# Nanobody design against a phBC6A51-type homeodomain protein

The target is a homeodomain phBC6A51-type domain-containing protein from Bacillales.

Target sequence, possibly a single domain: MKEKYSILDAKQEKAIIALINEPTITRAARAAGIGETTLYRWLQEEGFNKEYRSVRKQALSQTIARLQTGTTKAAETLEEVMDDKEASSSSRVTASKTVLEMAFKAYELEELASKMDDLEKRLDDSLK

Starting nanobody, numbered sequentially along its chain: EVQLVESGGGLVQAGGSLRLSCVASGISIEYNPMAWYRQPPGNERDWVATIDVEGTSYADSVKGRFTVSRDNAKNTLYLQMNSLEPEDTATYYCWDIIGNIWGQGTLVTVSS

Predicted complex (target, then binder):
Amino acid sequence: MKEKYSILDAKQEKAIIALINEPTITRAARAAGIGETTLYRWLQEEGFNKEYRSVRKQALSQTIARLQTGTTKAAETLEEVMDDKEASSSSRVTASKTVLEMAFKAYELEELASKMDDLEKRLDDSLK
Amino acid sequence: EVQLVESGGGLVQAGGSLRLSCVASGISIEYNPMAWYRQPPGNERDWVATIDVEGTSYADSVKGRFTVSRDNAKNTLYLQMNSLEPEDTATYYCWDIIGNIWGQGTLVTVSS
Repeated sequence: MKEKYSILDAKQEKAIIALINEPTITRAARAAGIGETTLYRWLQEEGFNKEYRSVRKQALSQTIARLQTGTTKAAETLEEVMDDKEASSSSRVTASKTVLEMAFKAYELEELASKMDDLEKRLDDSLK
Repeated sequence: EVQLVESGGGLVQAGGSLRLSCVASGISIEYNPMAWYRQPPGNERDWVATIDVEGTSYADSVKGRFTVSRDNAKNTLYLQMNSLEPEDTATYYCWDIIGNIWGQGTLVTVSS
């Protein structure tokens, strides 16, 4: 059985790490010690590009998880400011506004997720 | 689904100007590096220009004559081509570098 996906060589793996850590393709090529033309060519190759996008997606997911872990601390800070009668009126108003805005955003996301679940169920039913 | 659609190509006399457009859907061009390539008749695709978060870069053969830009509100990439020469005759493509998606191309013909 032939694998459709080639295992990348060490230089290509180093380039993927550089692409994740650098803000531009030019900087990534420099960090990986390869020519920019070589890196552009690799990005056009299906195997290399697919592996790069997979690693990029994983790195983005890890960053999001870190931010989500921090949201409890942020929420506690906002609550403390809202409840602090010694804090400035402007600080308390800003904290209250922020909580209300986040609550509306959370509601919109839950409503969207519910509509997507409804559509998925209808599709599954129509395929029976 | 990511789609790129180029337009704006045509026939132009040497010394003339033309602006190409690449309308993107399924991705935001604001946060993704994008490039223009061209394929002269009977030849391979050649890099023309790149735009990313740090700015723009150009092939030596087009520096000072071509300008890449984007309109984030319209999700559209542009290539302004000035002082066109017969050697600029090619099919021009936009490329979503990360996604490895190409448009279908727009033909530019520069007559002497």

All structures and outcomes here come from computation and interface scoring, not from laboratory measurement.

## Trial 1

The starting design, the first reference, has no reliably modelled binding position, so its contacts are unknown. What do the replacements Ile97Glu and Gly99Glu in its CDR3 loop do?

The variant is inferior by the score. It too lacks a dependable placement, so contacts cannot explain the difference.

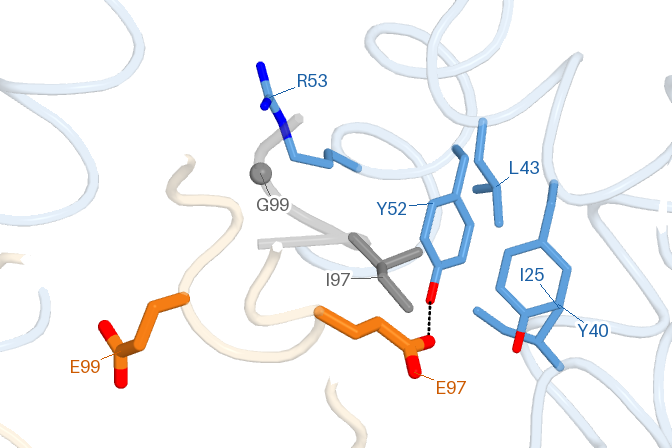
Ile97Glu and Gly99Glu near target Ile25, Tyr40 and Arg53, with old side chains gray, new ones orange and target residues blue. Each close-up shows one of several predicted models, with close polar atoms joined by dashes; only those that persist from model to model count as bonds in the text.

## Trial 2

How does the starting design fare with Thr50Val in CDR2 and Trp95Leu in CDR3, where contacts are likewise unknown?

The pair is predicted to be deleterious. It removes a hydroxyl and a large ring, but the binding position remains uncertain and neither loss can be singled out.

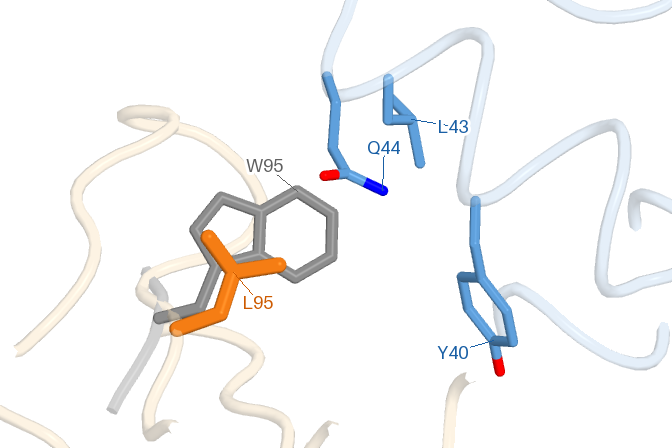
Trp95Leu near target Tyr40, Leu43 and Gln44.

## Trial 3

Ile98 in CDR3 has no established partner either. What follows from Ile98Tyr?

This design is predicted to bind more tightly and becomes the reference. A credible complex emerges, with Tyr98 resting against target Ile25 and Tyr52 while its backbone hydrogen-bonds to target Asn49. Burial of the ring may help to settle the loop.

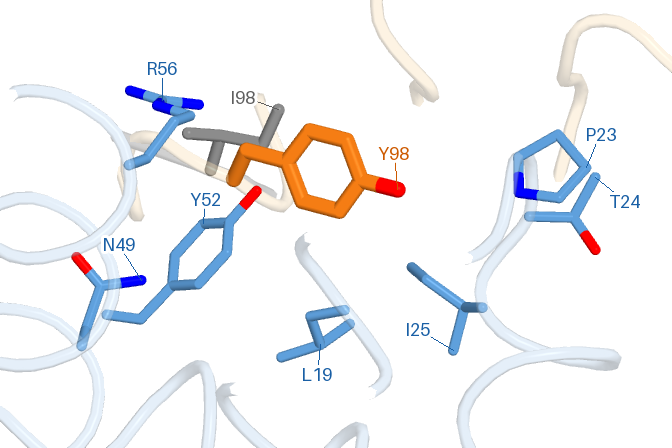
Ile98Tyr with target Ile25, Asn49 and Tyr52.

## Trial 4

Besides those Tyr98 contacts, CDR3 uses Asn100 to touch target Gln44 and Asn49, hydrogen-bonding to the Gln44 backbone. What happens with Tyr98Phe and Asn100Leu?

The pair is predicted to be neutral, and the reference stays. The nanobody shifts, bringing Phe98 against target Tyr52 and Arg56, and Leu100 against target Arg53. In the framework, Trp47 gains contact with target Glu36, while CDR3's Trp95 leaves target Tyr40. Gains and losses plausibly cancel.

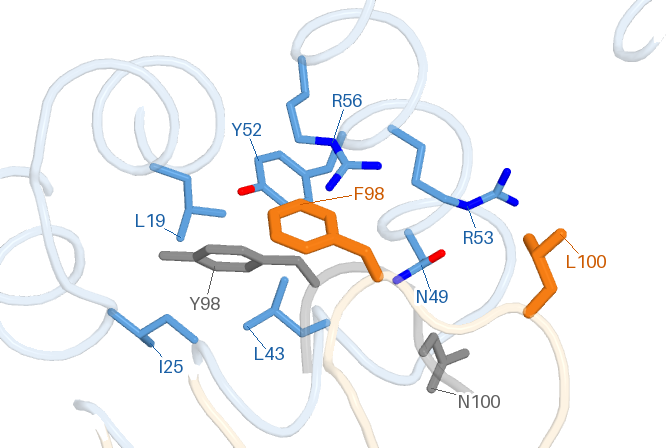
Tyr98Phe and Asn100Leu near target Tyr52, Arg53 and Arg56.

## Trial 5

In CDR2, Thr50 hydrogen-bonds to target Tyr40 and Asp52 lies against target Thr24. What is the effect of Thr50Trp with Asp52Ser?

Predicted binding is far weaker, and the complex is no longer well defined. Added bulk at 50 or lost charge at 52 could be responsible, but this trial cannot separate them.

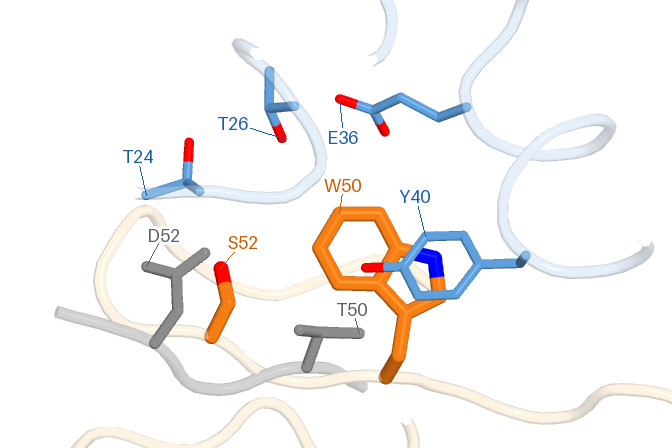
Thr50Trp and Asp52Ser near target Thr24, Glu36 and Tyr40.

## Trial 6

What if Thr50Phe alone replaces the binder's hydrogen-bond partner for target Tyr40?

The result is far inferior by the score, with no trustworthy placement. Phenylalanine lacks the hydroxyl for that bond, and its ring may be too large for the space.

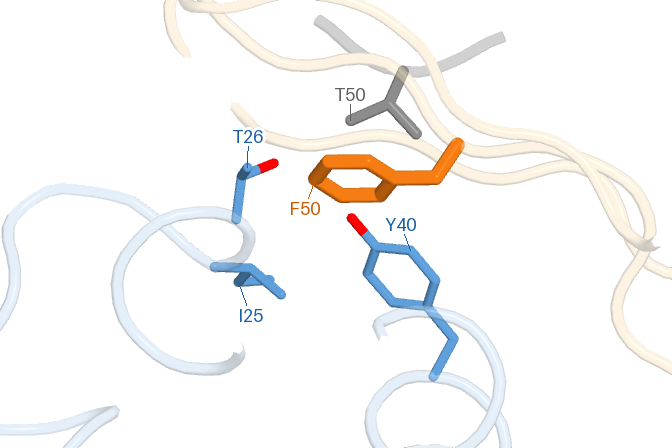
Thr50Phe near target Ile25, Thr26 and Tyr40.

## Trial 7

Pro33 in CDR1 sits against target Ile25. How does Pro33Tyr compare?

The score is about level, so proline stays. Tyr33 touches target Thr24 and Ile25 and hydrogen-bonds to the backbone of target Pro23. However, the nanobody moves, and its Asp52 and Val53 lose contact with target Thr24 and Pro23, respectively, which may offset the gain.

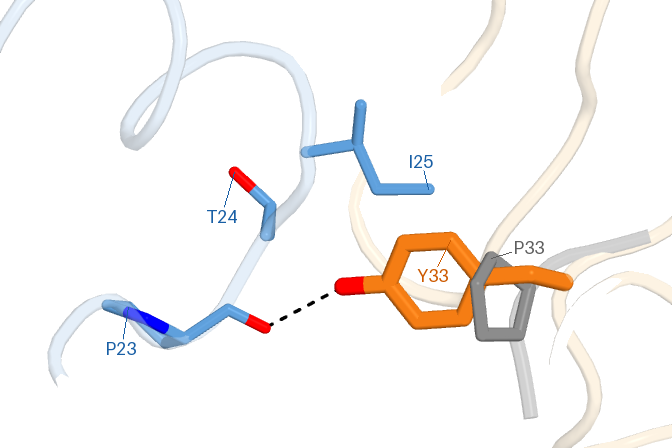
Pro33Tyr with target Pro23, Thr24 and Ile25.

## Trial 8

Ser57 in CDR2 has no consistent contact with the target. What does Ser57Thr change?

The replacement is predicted to be neutral and is not kept. Thr57 finds no stable partner either, so its extra methyl group probably contributes little.

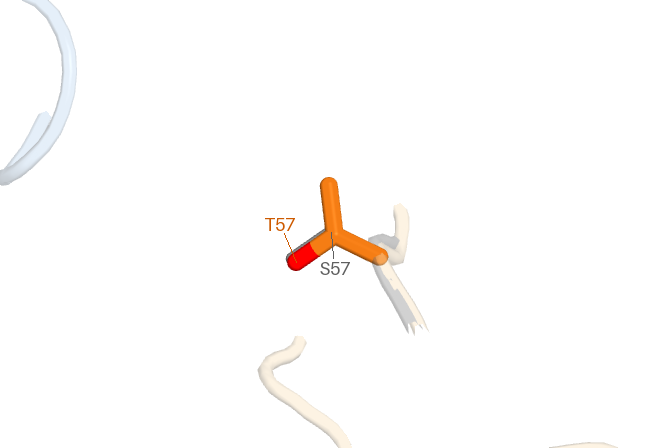
Ser57Thr, with no target residue close enough to draw.

## Trial 9

The binder's Asp52 touches Thr24 in a target loop. What does Asp52Ser do alone?

The variant is predicted to bind much more weakly, and its placement becomes uncertain. Serine is shorter and uncharged, suggesting that the carboxylate's reach or charge matters. This replacement would be enough to account for the loss in trial 5.

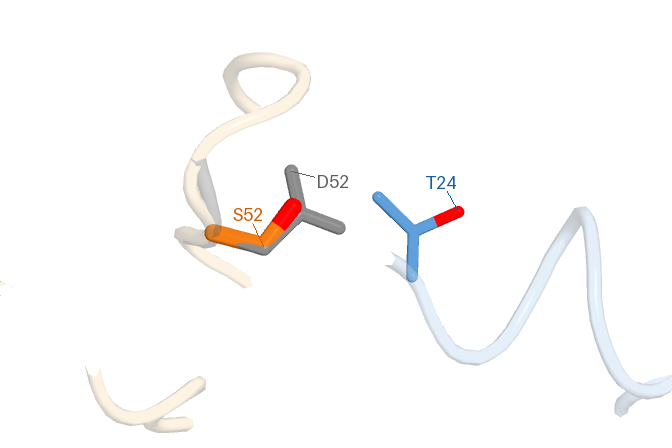
Asp52Ser overlaid on the reference complex, beside target Thr24.

## Trial 10

Asp52 meets target Thr24, while Gly99 in CDR3 only grazes target Asn49 and Arg53. How do Asp52Tyr and Gly99His fare together?

They are predicted to be strongly deleterious, leaving no reliable complex. Losing the acid is again a possible cause, as is crowding where glycine had no side chain.

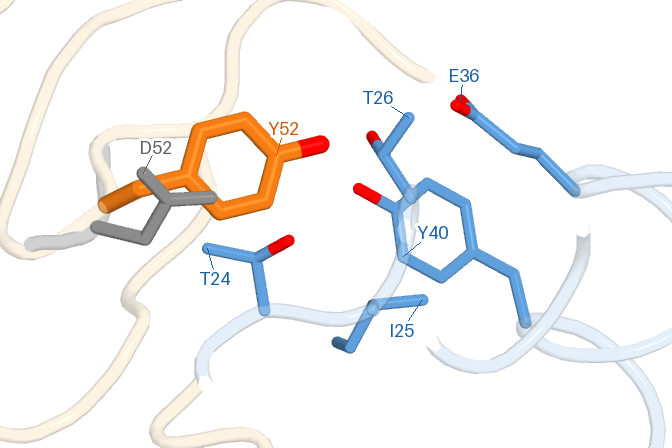
Asp52Tyr overlaid on the reference complex, near target Thr24, Ile25 and Thr26.

## Trial 11

What about Asp52Leu and Gly99Thr at those same positions, facing target Thr24 and target Asn49 and Arg53, respectively?

This pair is far inferior by the score, and the model finds no convincing placement. Leucine resembles aspartate in shape but its side chain cannot hydrogen-bond, which fits a need for an acid. Threonine could also restrict the CDR3 backbone, so the cause remains shared or unresolved.

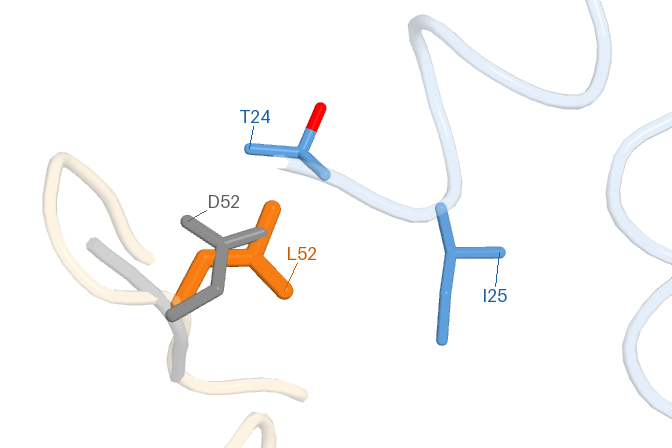
Asp52Leu overlaid on the reference complex, near target Thr24 and Ile25.

## Trial 12

How does Pro33Arg affect the CDR1 position that touches target Ile25?

Much weaker binding is predicted, with no settled complex. Since tyrosine is tolerated here, size alone is an unlikely cause. A positive charge probably suits this hydrophobic contact poorly.

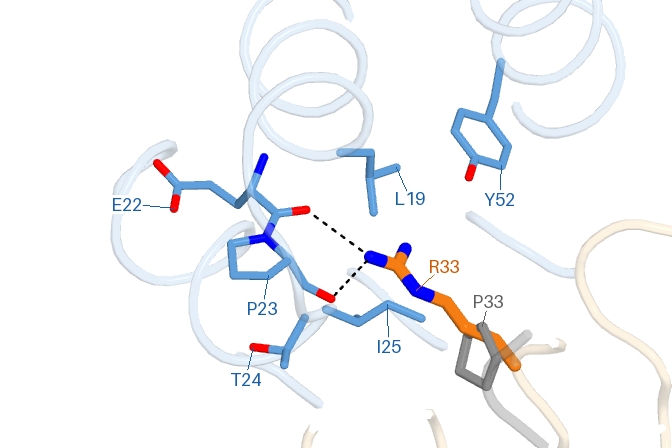
Pro33Arg near target Pro23, Thr24 and Ile25.

## Trial 13

Thr50 supplies the binder's CDR2 hydrogen bond to target Tyr40. What does Thr50Trp do alone?

It is predicted to be highly deleterious, and no dependable placement survives. Like phenylalanine, tryptophan probably crowds a site suited to a small hydroxyl side chain. Each replacement from trial 5 is thus damaging by itself in the model.

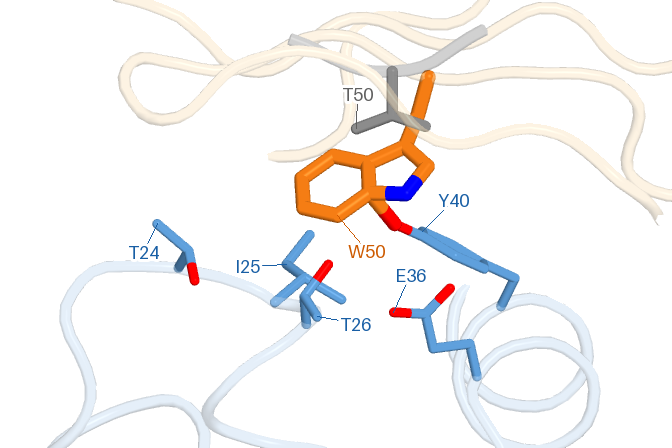
Thr50Trp near target Thr26, Glu36 and Tyr40.

## Trial 14

Ile97 in CDR3 rests on target Ile25. What is the effect of Ile97Lys?

The design is predicted to bind far more weakly and cannot be placed with confidence. Burying a charge against Ile25 is probably costly, which could also bear on the glutamate in trial 1.

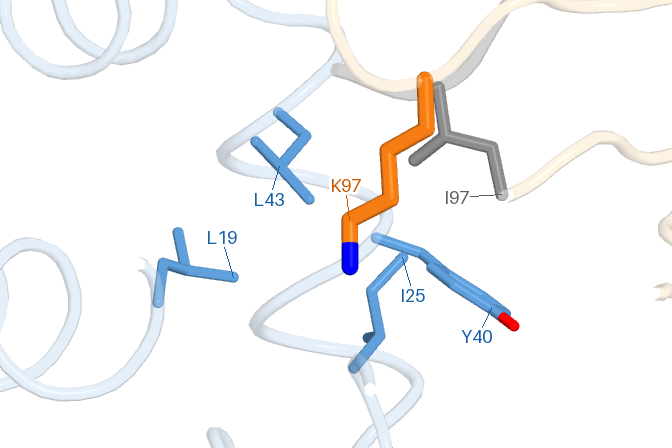
Ile97Lys overlaid on the reference complex, near target Ile25, Tyr40 and Leu43.

## Trial 15

The binder's Tyr98 contacts target Ile25 and Tyr52, with a backbone hydrogen bond to target Asn49. What follows from Tyr98Thr?

The variant is superior by the score and becomes the reference. The nanobody shifts, and the Thr98 backbone bonds to target Arg53. Framework Tyr37 trades its hydrogen bond to target Gln44 for one to the target's Tyr40 backbone, and lies against both residues.

The ring is evidently dispensable. A small polar residue may let the loop sit better, but similar Tyr37 rearrangements accompany neutral trials, so the contacts do not fully explain the gain.

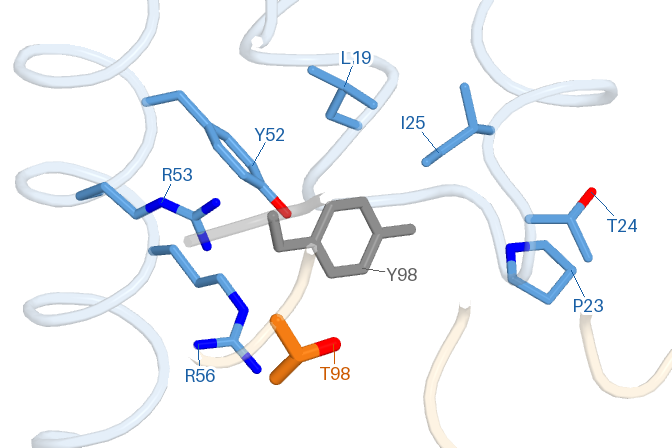
Tyr98Thr near target Ile25, Tyr52 and Arg53.

## Trial 16

In this reference, the binder's Asp52 touches target Thr24, while its Asn100 hydrogen-bonds to target Asn49 and leans on target Arg53. What do Asp52Glu and Asn100Asp do?

The pair is predicted to be beneficial, and both are kept. Glu52 contacts target Thr24 and Ile25 and hydrogen-bonds to the backbone of Ile25 and Thr26, as well as the Thr26 side chain. Asp100 forms a salt bridge with target Arg53, and the binder's Pro33 regains contact with target Ile25.

Glutamate retains the charge that serine, tyrosine and leucine lack, and its greater length probably brings backbone NH groups within reach. Neither replacement is tested alone, so the credit belongs to the pair.

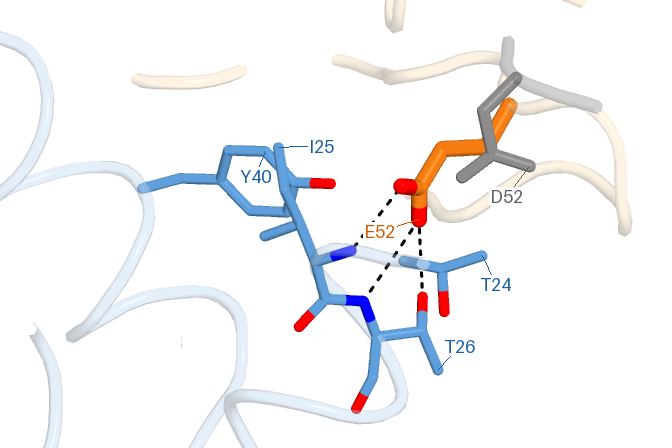
Asp52Glu with target Thr24, Ile25 and Thr26.

## The resulting design

The best design carries Asp52Glu, Ile98Thr and Asn100Asp. It is far superior to the start by the score, with moderate confidence in its modelled interface.

Final sequence: EVQLVESGGGLVQAGGSLRLSCVASGISIEYNPMAWYRQPPGNERDWVATIEVEGTSYADSVKGRFTVSRDNAKNTLYLQMNSLEPEDTATYYCWDITGDIWGQGTLVTVSS

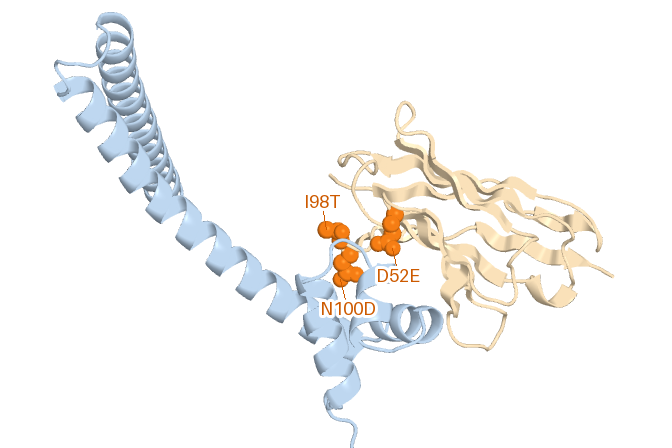
The whole final complex, with the target pale blue, the binder pale orange and side chains that differ from the start as orange spheres.

## What the predictions favor

The predictions favor a largely hydrophobic center on target Ile25 and Tyr40. The binder's Pro33 and Ile97 cover Ile25, and the small hydroxyl side chain of Thr50 hydrogen-bonds to Tyr40. Binder Tyr37, Trp47, Trp95 and Trp102 add aromatic contacts along the target helix from Glu36 to Gln44, though none is tested alone.

Around this center, acids are favored: binder Glu52 against target Thr24 to Thr26, and binder Asp100 against target Arg53. The unchanged binder Glu54 also forms a salt bridge, with target Arg27. At binder position 98, threonine does best among the residues tried, with its backbone supplying the contact.

The predictions argue against aromatic rings at binder position 50, positive charge at 33 or 97, and removing the acid at 52. Gly99 is prudent to keep, although it is only ever replaced alongside another residue.